Working Through a Nanobody Interface on SufE

The target is SufE, an Fe-S metabolism protein from Pseudomonadota; the sequence shown may be one domain of it. SufE proteins help cells assemble iron-sulfur clusters. The binder is a nanobody, a single antibody domain that usually grips its target through three loops, CDR1, CDR2 and CDR3. Residues are counted one by one along each chain shown, not by an antibody numbering scheme. Everything below, structures and outcomes alike, comes from computed models judged at the binding interface, not from laboratory measurements.

Target sequence: MTEMDNQEEIIETFDLFDDWLQKYQYIIDLGKELPELDKKYKVDKNLLAGCQSQVWLIHEYKDGLLHFYANSDAAIVSGLIALVMTIYSGQTPQYIVETEPDFIELIGLSSHLSQTRSNGLNAMIEKIQSIAQVHLD

Starting binder sequence: QVQLVESGGGLVQPGGSLRLSCAASRSFDNVELSGWYRQAPGKERESVASHFDLHETKYADSVKGRFTISRDNAKNTVYLQMNSLKPEDTAVYYCTTLFDSEIEFSWGQGTQVTVSS

Folding the sequences together gives this model.
């Protein structure tokens, strides 16, 4: 049985939009659905390095799966978080380290995000994958 | 609440040029995206040009090479330089912005551009 990968679903969804403002609005709309992180976790030790906007990231390892929770003070960043969570949260550490973020290039984010946002997105994925690697070692 | 005021529209002959301006009521220091949309009578609104952070820009295929979007952060203003205008460019042009803390785009009231002999 073949199931479509969450990253493949994201890529297919973005092919439905003809225009970058529509794609940006969709990303922002995804961020509206992002669960609010308990304020006790919005502390400096949870801040993601390399992001100009504040991004708090925590994780929980349970029953062989890594769950990630994150929030940001910027709307587009919250949407980018939602995309990343769709792909990487609730997955095995092995899946996370092996899954390259192909969607960034394929939906055009790499050429249409500001340098600051691109650096932050890459930093978030690298952090998630480094956390997963710890659970493989 | 951000207010956007477009100006620079008008009547111009084919092959002519216009420069549209969009003045924002606040600083662009935290702007994520600025852009121009247009809507011709009886047609759906369409994207024309987008200015992302720094120097990144994107254009509709129909205006590439003729239109240039730019931003002057000191003046809180986004511009659209429109060259080699064609009758099919006739539309109401709307400015839009998205600030990094906002979840909805802000829109101006529009400025009319008419390209006619």
């Amino acid at each position: 049985m073949t199931e479509m990968d969450n990253q493949e679903e994201i890529i297919e969804t973005f092919d439905l939009f003809d225009d970058w403002l529509q794609k940006y609005q969709y990303i922002i709309d995804l961020g509206k659905e992002l669960p609010e992180l308990d304020k006790k976790y919005k502390v400096d030790k949870n801040l993601l390095a390399g992001c100009q906007s504040q991004v708090w990231l925590i994780h929980e390892y349970k029953d062989g799966l890594l769950h990630f929770y994150a929030n940001s003070d910027a709307a587009i960043v919250s949407g980018l978080i939602a995309l990343v969570m769709t792909i990487y949260s609730g997955q095995t550490p092995q899946y996370i380290v092996e899954t390259e973020p192909d969607f960034i290039e394929l939906i055009g984010l790499s050429s249409h995000l500001s340098q600051t946002r691109s650096n932050g997105l890459n930093a978030m994925i690298e952090k998630i994958q480094s956390i997963a690697q710890v659970h493989l070692d | 609440q951000v207010q956007l005021v477009e100006s620079g529209g008008g009547l111009v002959q084919p092959g002519g040029s216009l420069r549209l301006s969009c003045a924002a009521s606040r600083s662009f220091d935290n702007v994520e995206l600025s852009g121009w949309y247009r809507q011709a009578p009886g047609k759906e609104r369409e994207s024309v040009a987008s200015h992302f952070d720094l120097h990144e820009t994107k254009y509709a295929d129909s205006v590439k090479g003729r239109f240039t979007i730019s931003r002057d952060n000191a003046k809180n203003t986004v511009y659209l330089q429109m060259n080699s205008l064609k009758p099919e460019d006739t539309a109401v042009y709307y400015c839009t912005t998205l600030f990094d803390s906002e979840i909805e785009f802000s829109w101006g009231q529009g400025t009319q551009v008419t390209v006619s002999s």

The site on the target is mostly helical. One part is greasy and aromatic, with Trp20, Leu21, Tyr24 and Ile28. Nearby lie Ala75 and Ile76, the positively charged Arg117, and a stretch from Ser111 to Ser114 that offers polar groups and exposed backbone. In the starting model, the binder's Phe52 (CDR2) lies against the target's Trp20, Tyr24 and His112, while its Leu33 (CDR1) and Phe105 (CDR3) rest on Leu21. The binder's Glu32 (CDR1) and Asp100 (CDR3) both form salt bridges with the target's Arg117, and Asp100 also pairs backbone to backbone with Ala75. Each step below starts from the best design so far.

1. Problem: The first step combines F52Y and E56Q in CDR2 with F105T in CDR3. One aromatic ring gains a hydroxyl, one acid becomes a neutral amide, and one aromatic becomes a small polar residue. Does the trio help? Solution: It comes out behind in the prediction, so the starting design stands. Phe52 and Phe105 had greasy contacts, and Glu56 only light ones around Ser111 to Ser114. The new model is too uncertain for its contacts to be read, and three changes at once leave no single culprit.

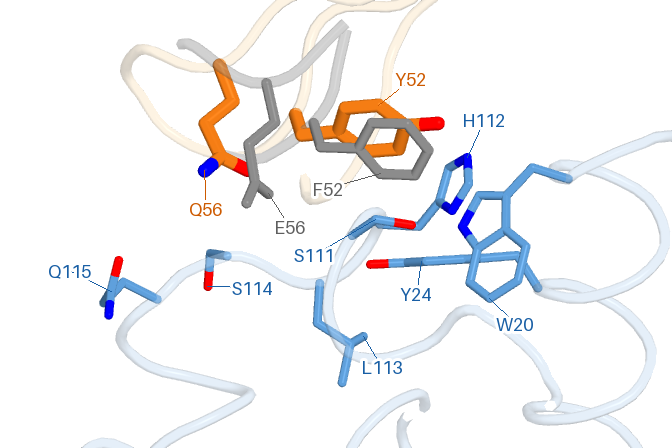
Close-up of F52Y and E56Q, with the old side chains gray, the new ones orange and target residues including Trp20, Tyr24 and His112 blue. These views use one predicted model apiece and draw its polar contacts as dashes; the text counts only contacts that most of the models share.

2. Problem: F105R acts alone in CDR3, trading a flat aromatic ring for a long, positively charged chain. Can the target's surface near Leu21 accept it? Solution: The substitution comes out behind, and the starting design is kept. Phe105 had rested on the target's Leu21; with Arg105 the model no longer settles on a trustworthy arrangement. A likely reason is that a charged group is a poor replacement for a greasy one beside leucine.

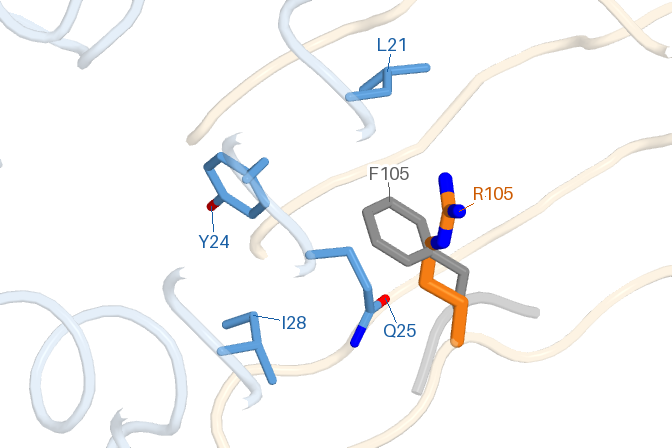
Close-up of F105R with the target's Leu21, Tyr24, Gln25 and Ile28.

3. Problem: F52E changes only the CDR2 aromatic, putting a negative charge in its place. Would an acid do as well there? Solution: No, it comes out behind in the prediction, and Phe52 stays. The ring had covered the target's Trp20, Tyr24 and His112, and the model with Glu52 gives no dependable placement. The loss probably reflects swapping an aromatic surface for a charge next to two large aromatic residues.

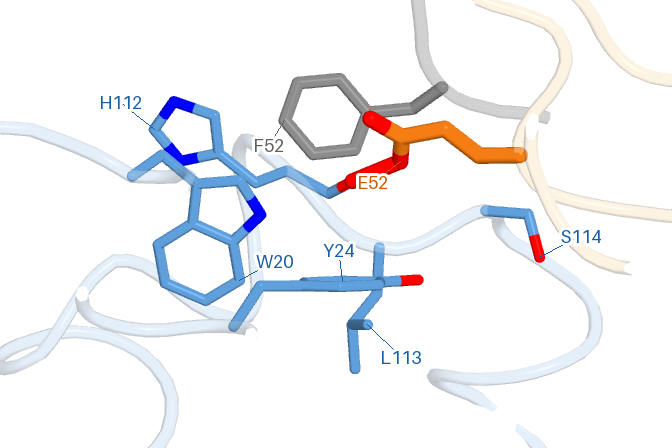
Close-up of F52E with the target's Trp20, Tyr24, His112, Leu113 and Ser114.

4. Problem: Now F52N in CDR2 is joined by T96M and D100Q in CDR3. One ring is lost, one greasy side chain is gained, and an acid becomes its neutral amide. Where does the balance fall? Solution: The trio comes out level with the best design so far, so nothing is carried forward. Asn52 only grazes the target's Ser114, and Gln100 keeps the backbone pairing with Ala75 but not the salt bridge with Arg117. Against that, Met96 now rests on Leu21, and the binder's Lys58 gains a hydrogen bond to the backbone of Ser111. These gains may offset the losses, though the separate effects cannot be told apart.

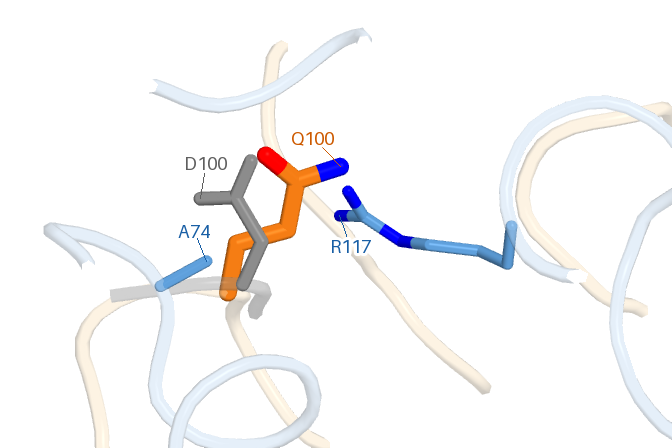
Close-up of D100Q with the target's Ala74 and Arg117.

5. Problem: E56F places a large aromatic ring in CDR2 where an acid had been. Does the extra bulk find a use? Solution: The substitution comes out level, and Glu56 is retained. That acid made only light contact with the target's Ser111, His112, Leu113 and Ser114. The new model's pose is not reliable enough to show what Phe56 does, so the contacts leave the unchanged result unexplained.

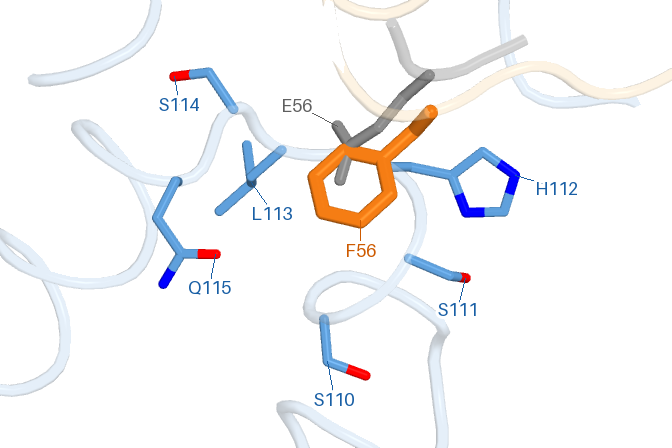
Close-up of E56F with target residues from Ser110 to Gln115.

6. Problem: Two CDR2 substitutions arrive together: F52S shrinks the aromatic to a small polar residue, and L54H turns a greasy side chain into a polar ring. Can the second make up for the first? Solution: The pair comes out behind, and the starting design remains the reference. Phe52 had broad contact with Trp20, Tyr24 and His112 on the target, whereas Leu54 merely brushed Gln115. No reliable new contacts can be read from the model. Losing the aromatic surface may matter, but the pair does not isolate it.

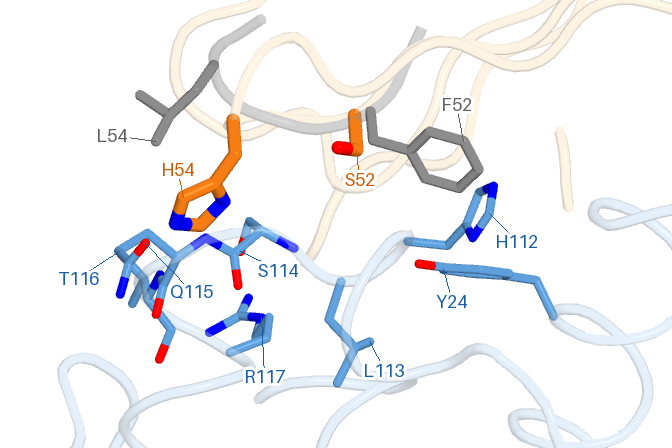
Close-up of F52S and L54H, laid onto the earlier design's pose, with target residues including Tyr24, His112 and Ser114.

7. Problem: L54S is tried by itself, replacing a greasy CDR2 side chain with a small one bearing a hydroxyl. Is that a loss or an opening? Solution: It comes out ahead in the prediction and is carried forward. Leu54 had only brushed the target's Gln115. Ser54 hydrogen-bonds through its side chain to the backbone of Ser111 and His112, pairs backbone to backbone with His112, and lies against that residue. The binder's Glu32 also gains contact with Tyr24. The gain plausibly comes from a small polar group meeting exposed backbone, a bond leucine's side chain cannot make.

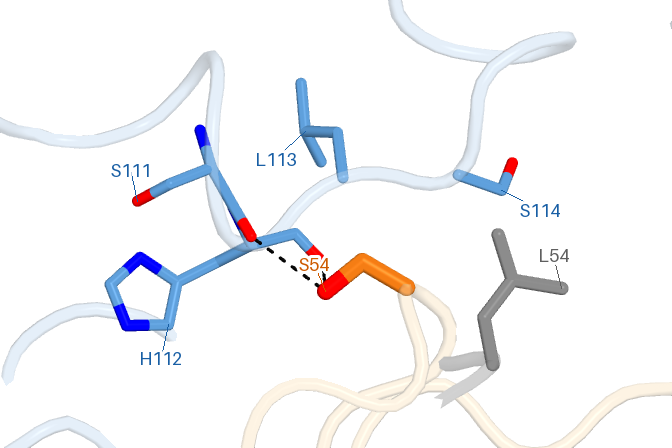
Close-up of L54S, with the old binder laid onto the new pose, and the target's Ser111, His112, Leu113 and Ser114.

8. Problem: F52Q and S54A alter CDR2 together, one exchanging a ring for a polar amide, the other removing a hydroxyl. Can new polar contacts carry the loop? Solution: The pair comes out behind, so Phe52 and Ser54 stay. Gln52 does reach the backbone of the target's His112, the binder's Asp53 bonds to Thr116, and its Glu56 touches Ser114 and bonds to the backbone of Gln115. Yet Ala54 has no lasting contact, and the aromatic cover over Trp20 and Tyr24 is gone. The new bonds apparently do not repay the joint loss.

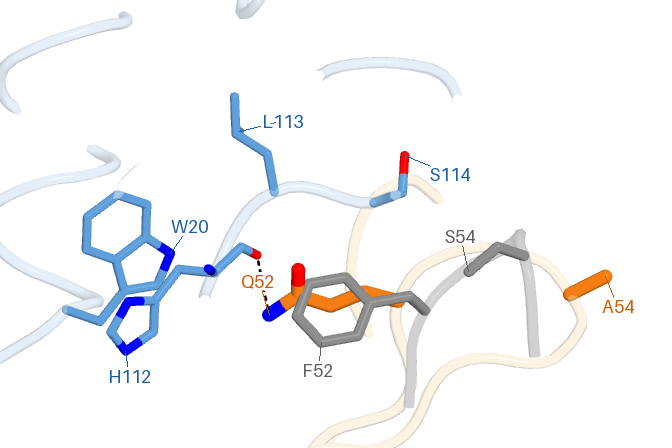
Close-up of F52Q and S54A, with the old binder laid onto the new pose, and the target's Trp20, His112, Leu113 and Ser114.

9. Problem: S101G removes a small side chain from CDR3. Does the interface notice? Solution: It comes out level, and Ser101 is kept. The serine had no lasting contact with the target, and Gly101 only grazes Ala75. With so little at stake on either side, an unchanged prediction is unsurprising.

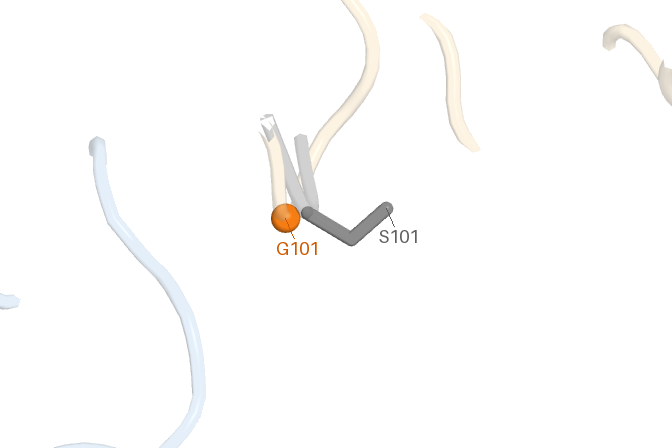
Close-up of S101G, where no target residue is close enough to be drawn.

10. Problem: F52L and E56F in CDR2 are combined with E104N in CDR3. Leucine is still greasy but not aromatic, and the other two substitutions remove negative charges. Is greasiness enough at position 52? Solution: The trio comes out behind, leaving the best design so far untouched. Before the change, Phe52 covered the target's Trp20, Tyr24 and His112, Glu56 hydrogen-bonded to Ser111, and Glu104 lightly touched Gln25. The altered model has no dependable pose, so the question about leucine alone stays open.

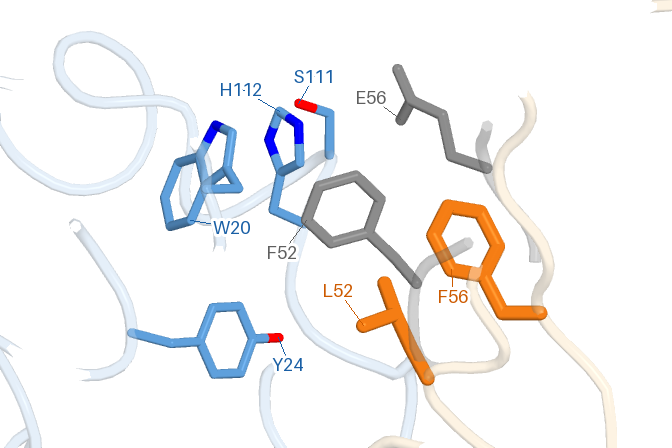
Close-up of F52L and E56F with the target's Trp20, Tyr24, Ser111 and His112.

11. Problem: D53S in CDR2 swaps an acid for a small hydroxyl, while E104R in CDR3 reverses a charge from negative to positive. What does the target make of both? Solution: The pair comes out ahead in the prediction, and both substitutions are carried forward. Asp53 had little contact; Ser53 hydrogen-bonds through its side chain to the backbone of Ser114. Arg104 lies along Gln25 and forms a salt bridge with the target's Asp29, despite having the like-charged Lys32 close by. Both sets of contacts could contribute, but their shares are unknown.

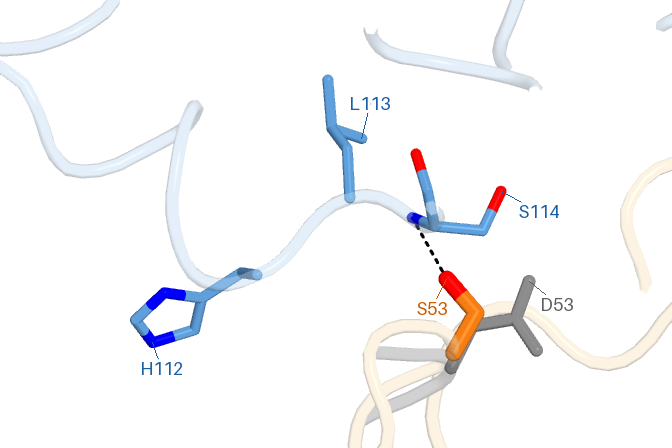
Close-up of D53S with the target's His112, Leu113 and Ser114.

12. Problem: F105V keeps this CDR3 position greasy but makes it smaller and removes the ring. Is a greasy character sufficient? Solution: The substitution comes out behind, so Phe105 stays. Val105 still meets the target's Leu21 but loses Tyr24, and the binder's Phe52 loses Tyr24 as well. Leu33 gains contact with Leu21, which does not rescue the prediction. The likely reason is valine's smaller surface, which covers less of the target.

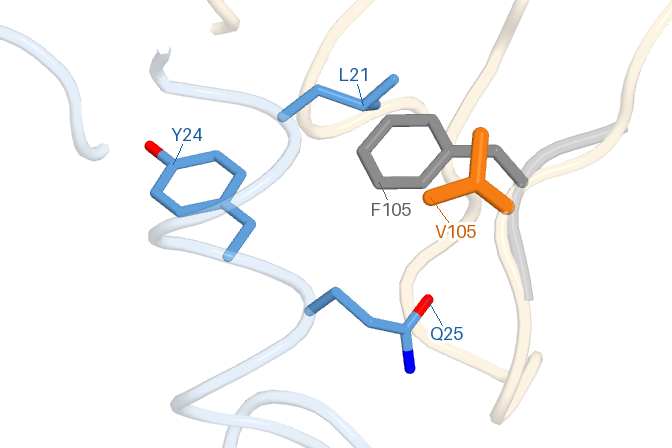
Close-up of F105V with the target's Leu21, Tyr24 and Gln25.

13. Problem: L33M exchanges one greasy CDR1 side chain for a longer, more flexible one. Is there anything left to gain? Solution: It comes out ahead and joins the best design so far. Leu33 had lain against Tyr24 alone, whereas Met33 touches the target's Trp20, Leu21 and Tyr24. The binder's Glu32 gives up its contact with Tyr24 in exchange. Methionine's extra length probably lets it cover more of the greasy surface.

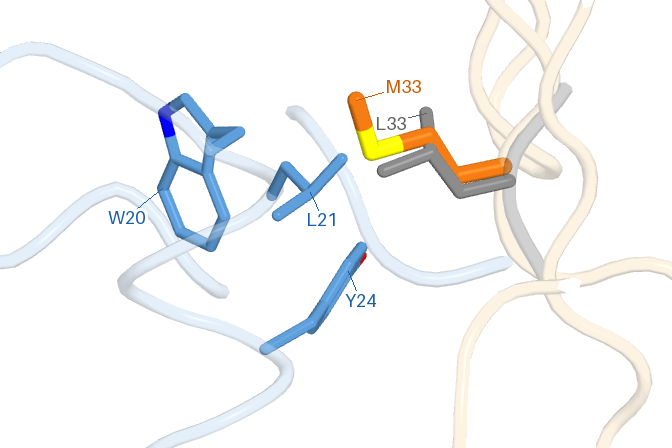
Close-up of L33M with the target's Trp20, Leu21 and Tyr24.

14. Problem: F52L in CDR2 is combined with D100G and E102Q in CDR3, so a ring and two negative charges go at once. How much can the interface spare? Solution: The trio comes out far behind, and none of it is kept. Asp100 had paired with the backbone of Ala75 and formed a salt bridge with the target's Arg117, Phe52 had its broad aromatic contacts, and Glu102 touched Ile28 and Ala75 lightly. The model no longer offers a believable pose. Losing the charge opposite Arg117 may contribute, but the blame cannot be divided.

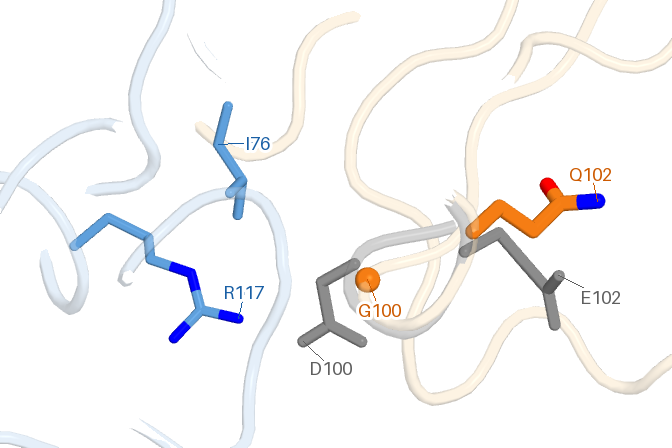
Close-up of D100G and E102Q with the target's Ile76 and Arg117.

15. Problem: I103T replaces a greasy CDR3 side chain with a more polar one of similar branched shape. Does the interface depend on the grease? Solution: The substitution comes out level, and Ile103 is retained. Thr103 keeps the same contacts with the target's Ile28 and Lys32, and the hydrogen bond from its own backbone to Gln25 also survives. That preserved set of contacts fits the unchanged prediction.

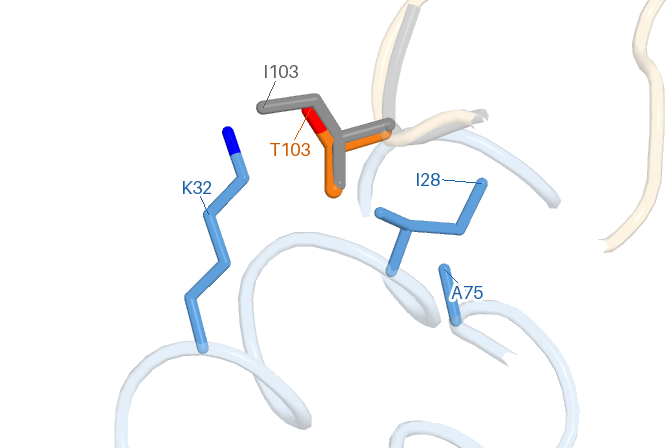
Close-up of I103T with the target's Ile28, Lys32 and Ala75.

16. Problem: S34M in CDR1, E56A in CDR2 and S101T in CDR3 come together, at positions with little or no contact with the target. Can such quiet places matter? Solution: The trio comes out ahead, and all three are carried forward. Met34 makes no lasting contact, Ala56 only grazes Ser111, and Thr101 lightly touches Asp73 and Ala75. The binder's Lys58 even loses its contacts with Trp20 and His112. The visible contacts do not explain the gain, nor show which substitution brings it.

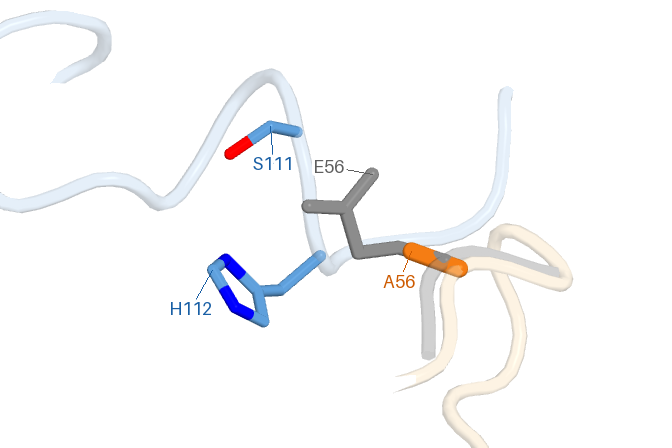
Close-up of E56A with the target's Ser111 and His112.

17. Problem: E32Y in CDR1 is paired with D100S and E102L in CDR3, removing three negative charges. Can a ring, a hydroxyl and a greasy chain stand in for them? Solution: The trio comes out far behind, so the acids stay. Glu32 and Asp100 had both formed salt bridges with the target's Arg117, and Glu102 had only light contacts. The new model gives no trustworthy placement. Leaving Arg117 without its charged partners is a plausible cause, though the three changes are not separated.

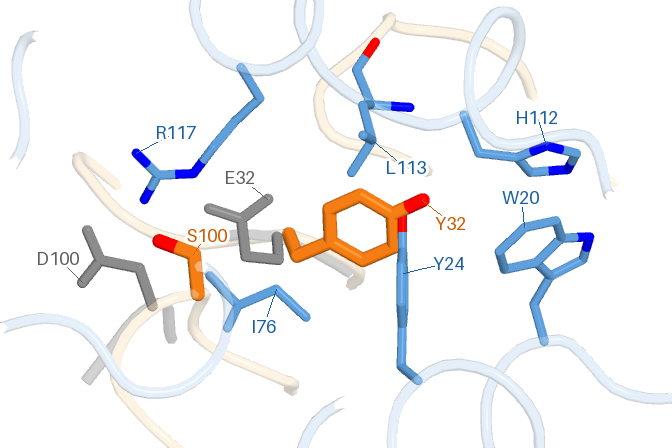
Close-up of E32Y and D100S, laid onto the earlier design's pose, with target residues including Ile76 and Arg117.

18. Problem: M33E puts a negative charge at the centre of the CDR1 contact. Can the target's greasy patch take it? Solution: This single substitution comes out far behind, and Met33 remains. The methionine had touched Trp20, Leu21 and Tyr24; with Glu33 the binder has no dependable pose. A charge among such greasy and aromatic neighbours is probably costly.

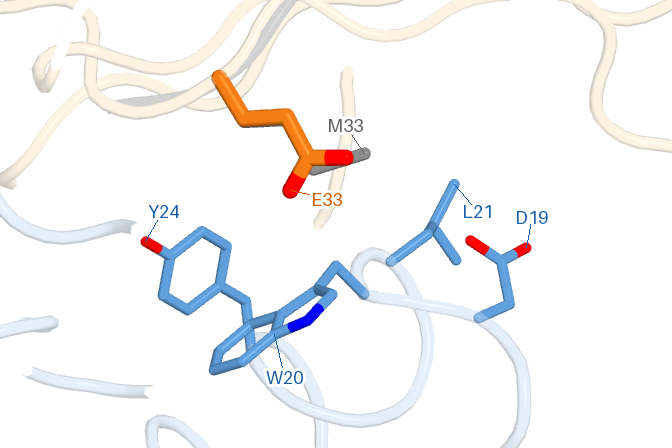
Close-up of M33E, laid onto the earlier design's pose, with the target's Asp19, Trp20, Leu21 and Tyr24.

The overall best is therefore the design reached with S34M, E56A and S101T, which also carries L54S, D53S, E104R and L33M. It comes out far ahead of the starting design in the prediction, with a confidently modelled interface. Whether it binds in reality is unknown.

Final binder sequence: QVQLVESGGGLVQPGGSLRLSCAASRSFDNVEMMGWYRQAPGKERESVASHFSSHATKYADSVKGRFTISRDNAKNTVYLQMNSLKPEDTAVYYCTTLFDTEIRFSWGQGTQVTVSS

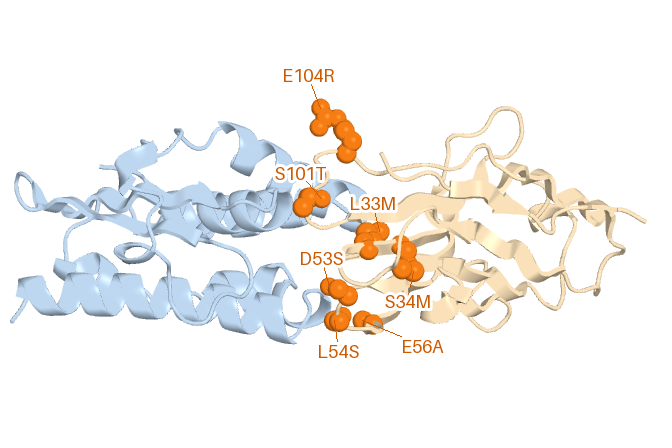
The whole final complex, with the target pale blue, the binder pale orange and the side chains that differ from the start shown as orange spheres.

What does this target want from a binder? The predictions favor a greasy, well-filled centre against Trp20, Leu21 and Tyr24. At binder position 33, methionine is favored over leucine, and glutamate is strongly disfavored. Position 105 favors phenylalanine: arginine and valine each fall behind alone, as does threonine in company. Phenylalanine is also the safest choice at 52, where glutamate alone falls behind and no replacement, alone or in company, comes out ahead.

Around that centre, the predictions favor small hydroxyl side chains facing the target's Ser111 to Ser114 backbone. Serine at 54 is supported by itself; serine at 53 is supported only alongside arginine at 104, whose positive charge meets Asp29. Keeping acids at 32 and 100, opposite Arg117, looks prudent. Mixed sets that replace them can fall far behind, although one set with glutamine at 100 stays level. Positions 56, 101 and 103 seem more tolerant. The main things to avoid are charge in the greasy centre and lost aromatic surface at its edges.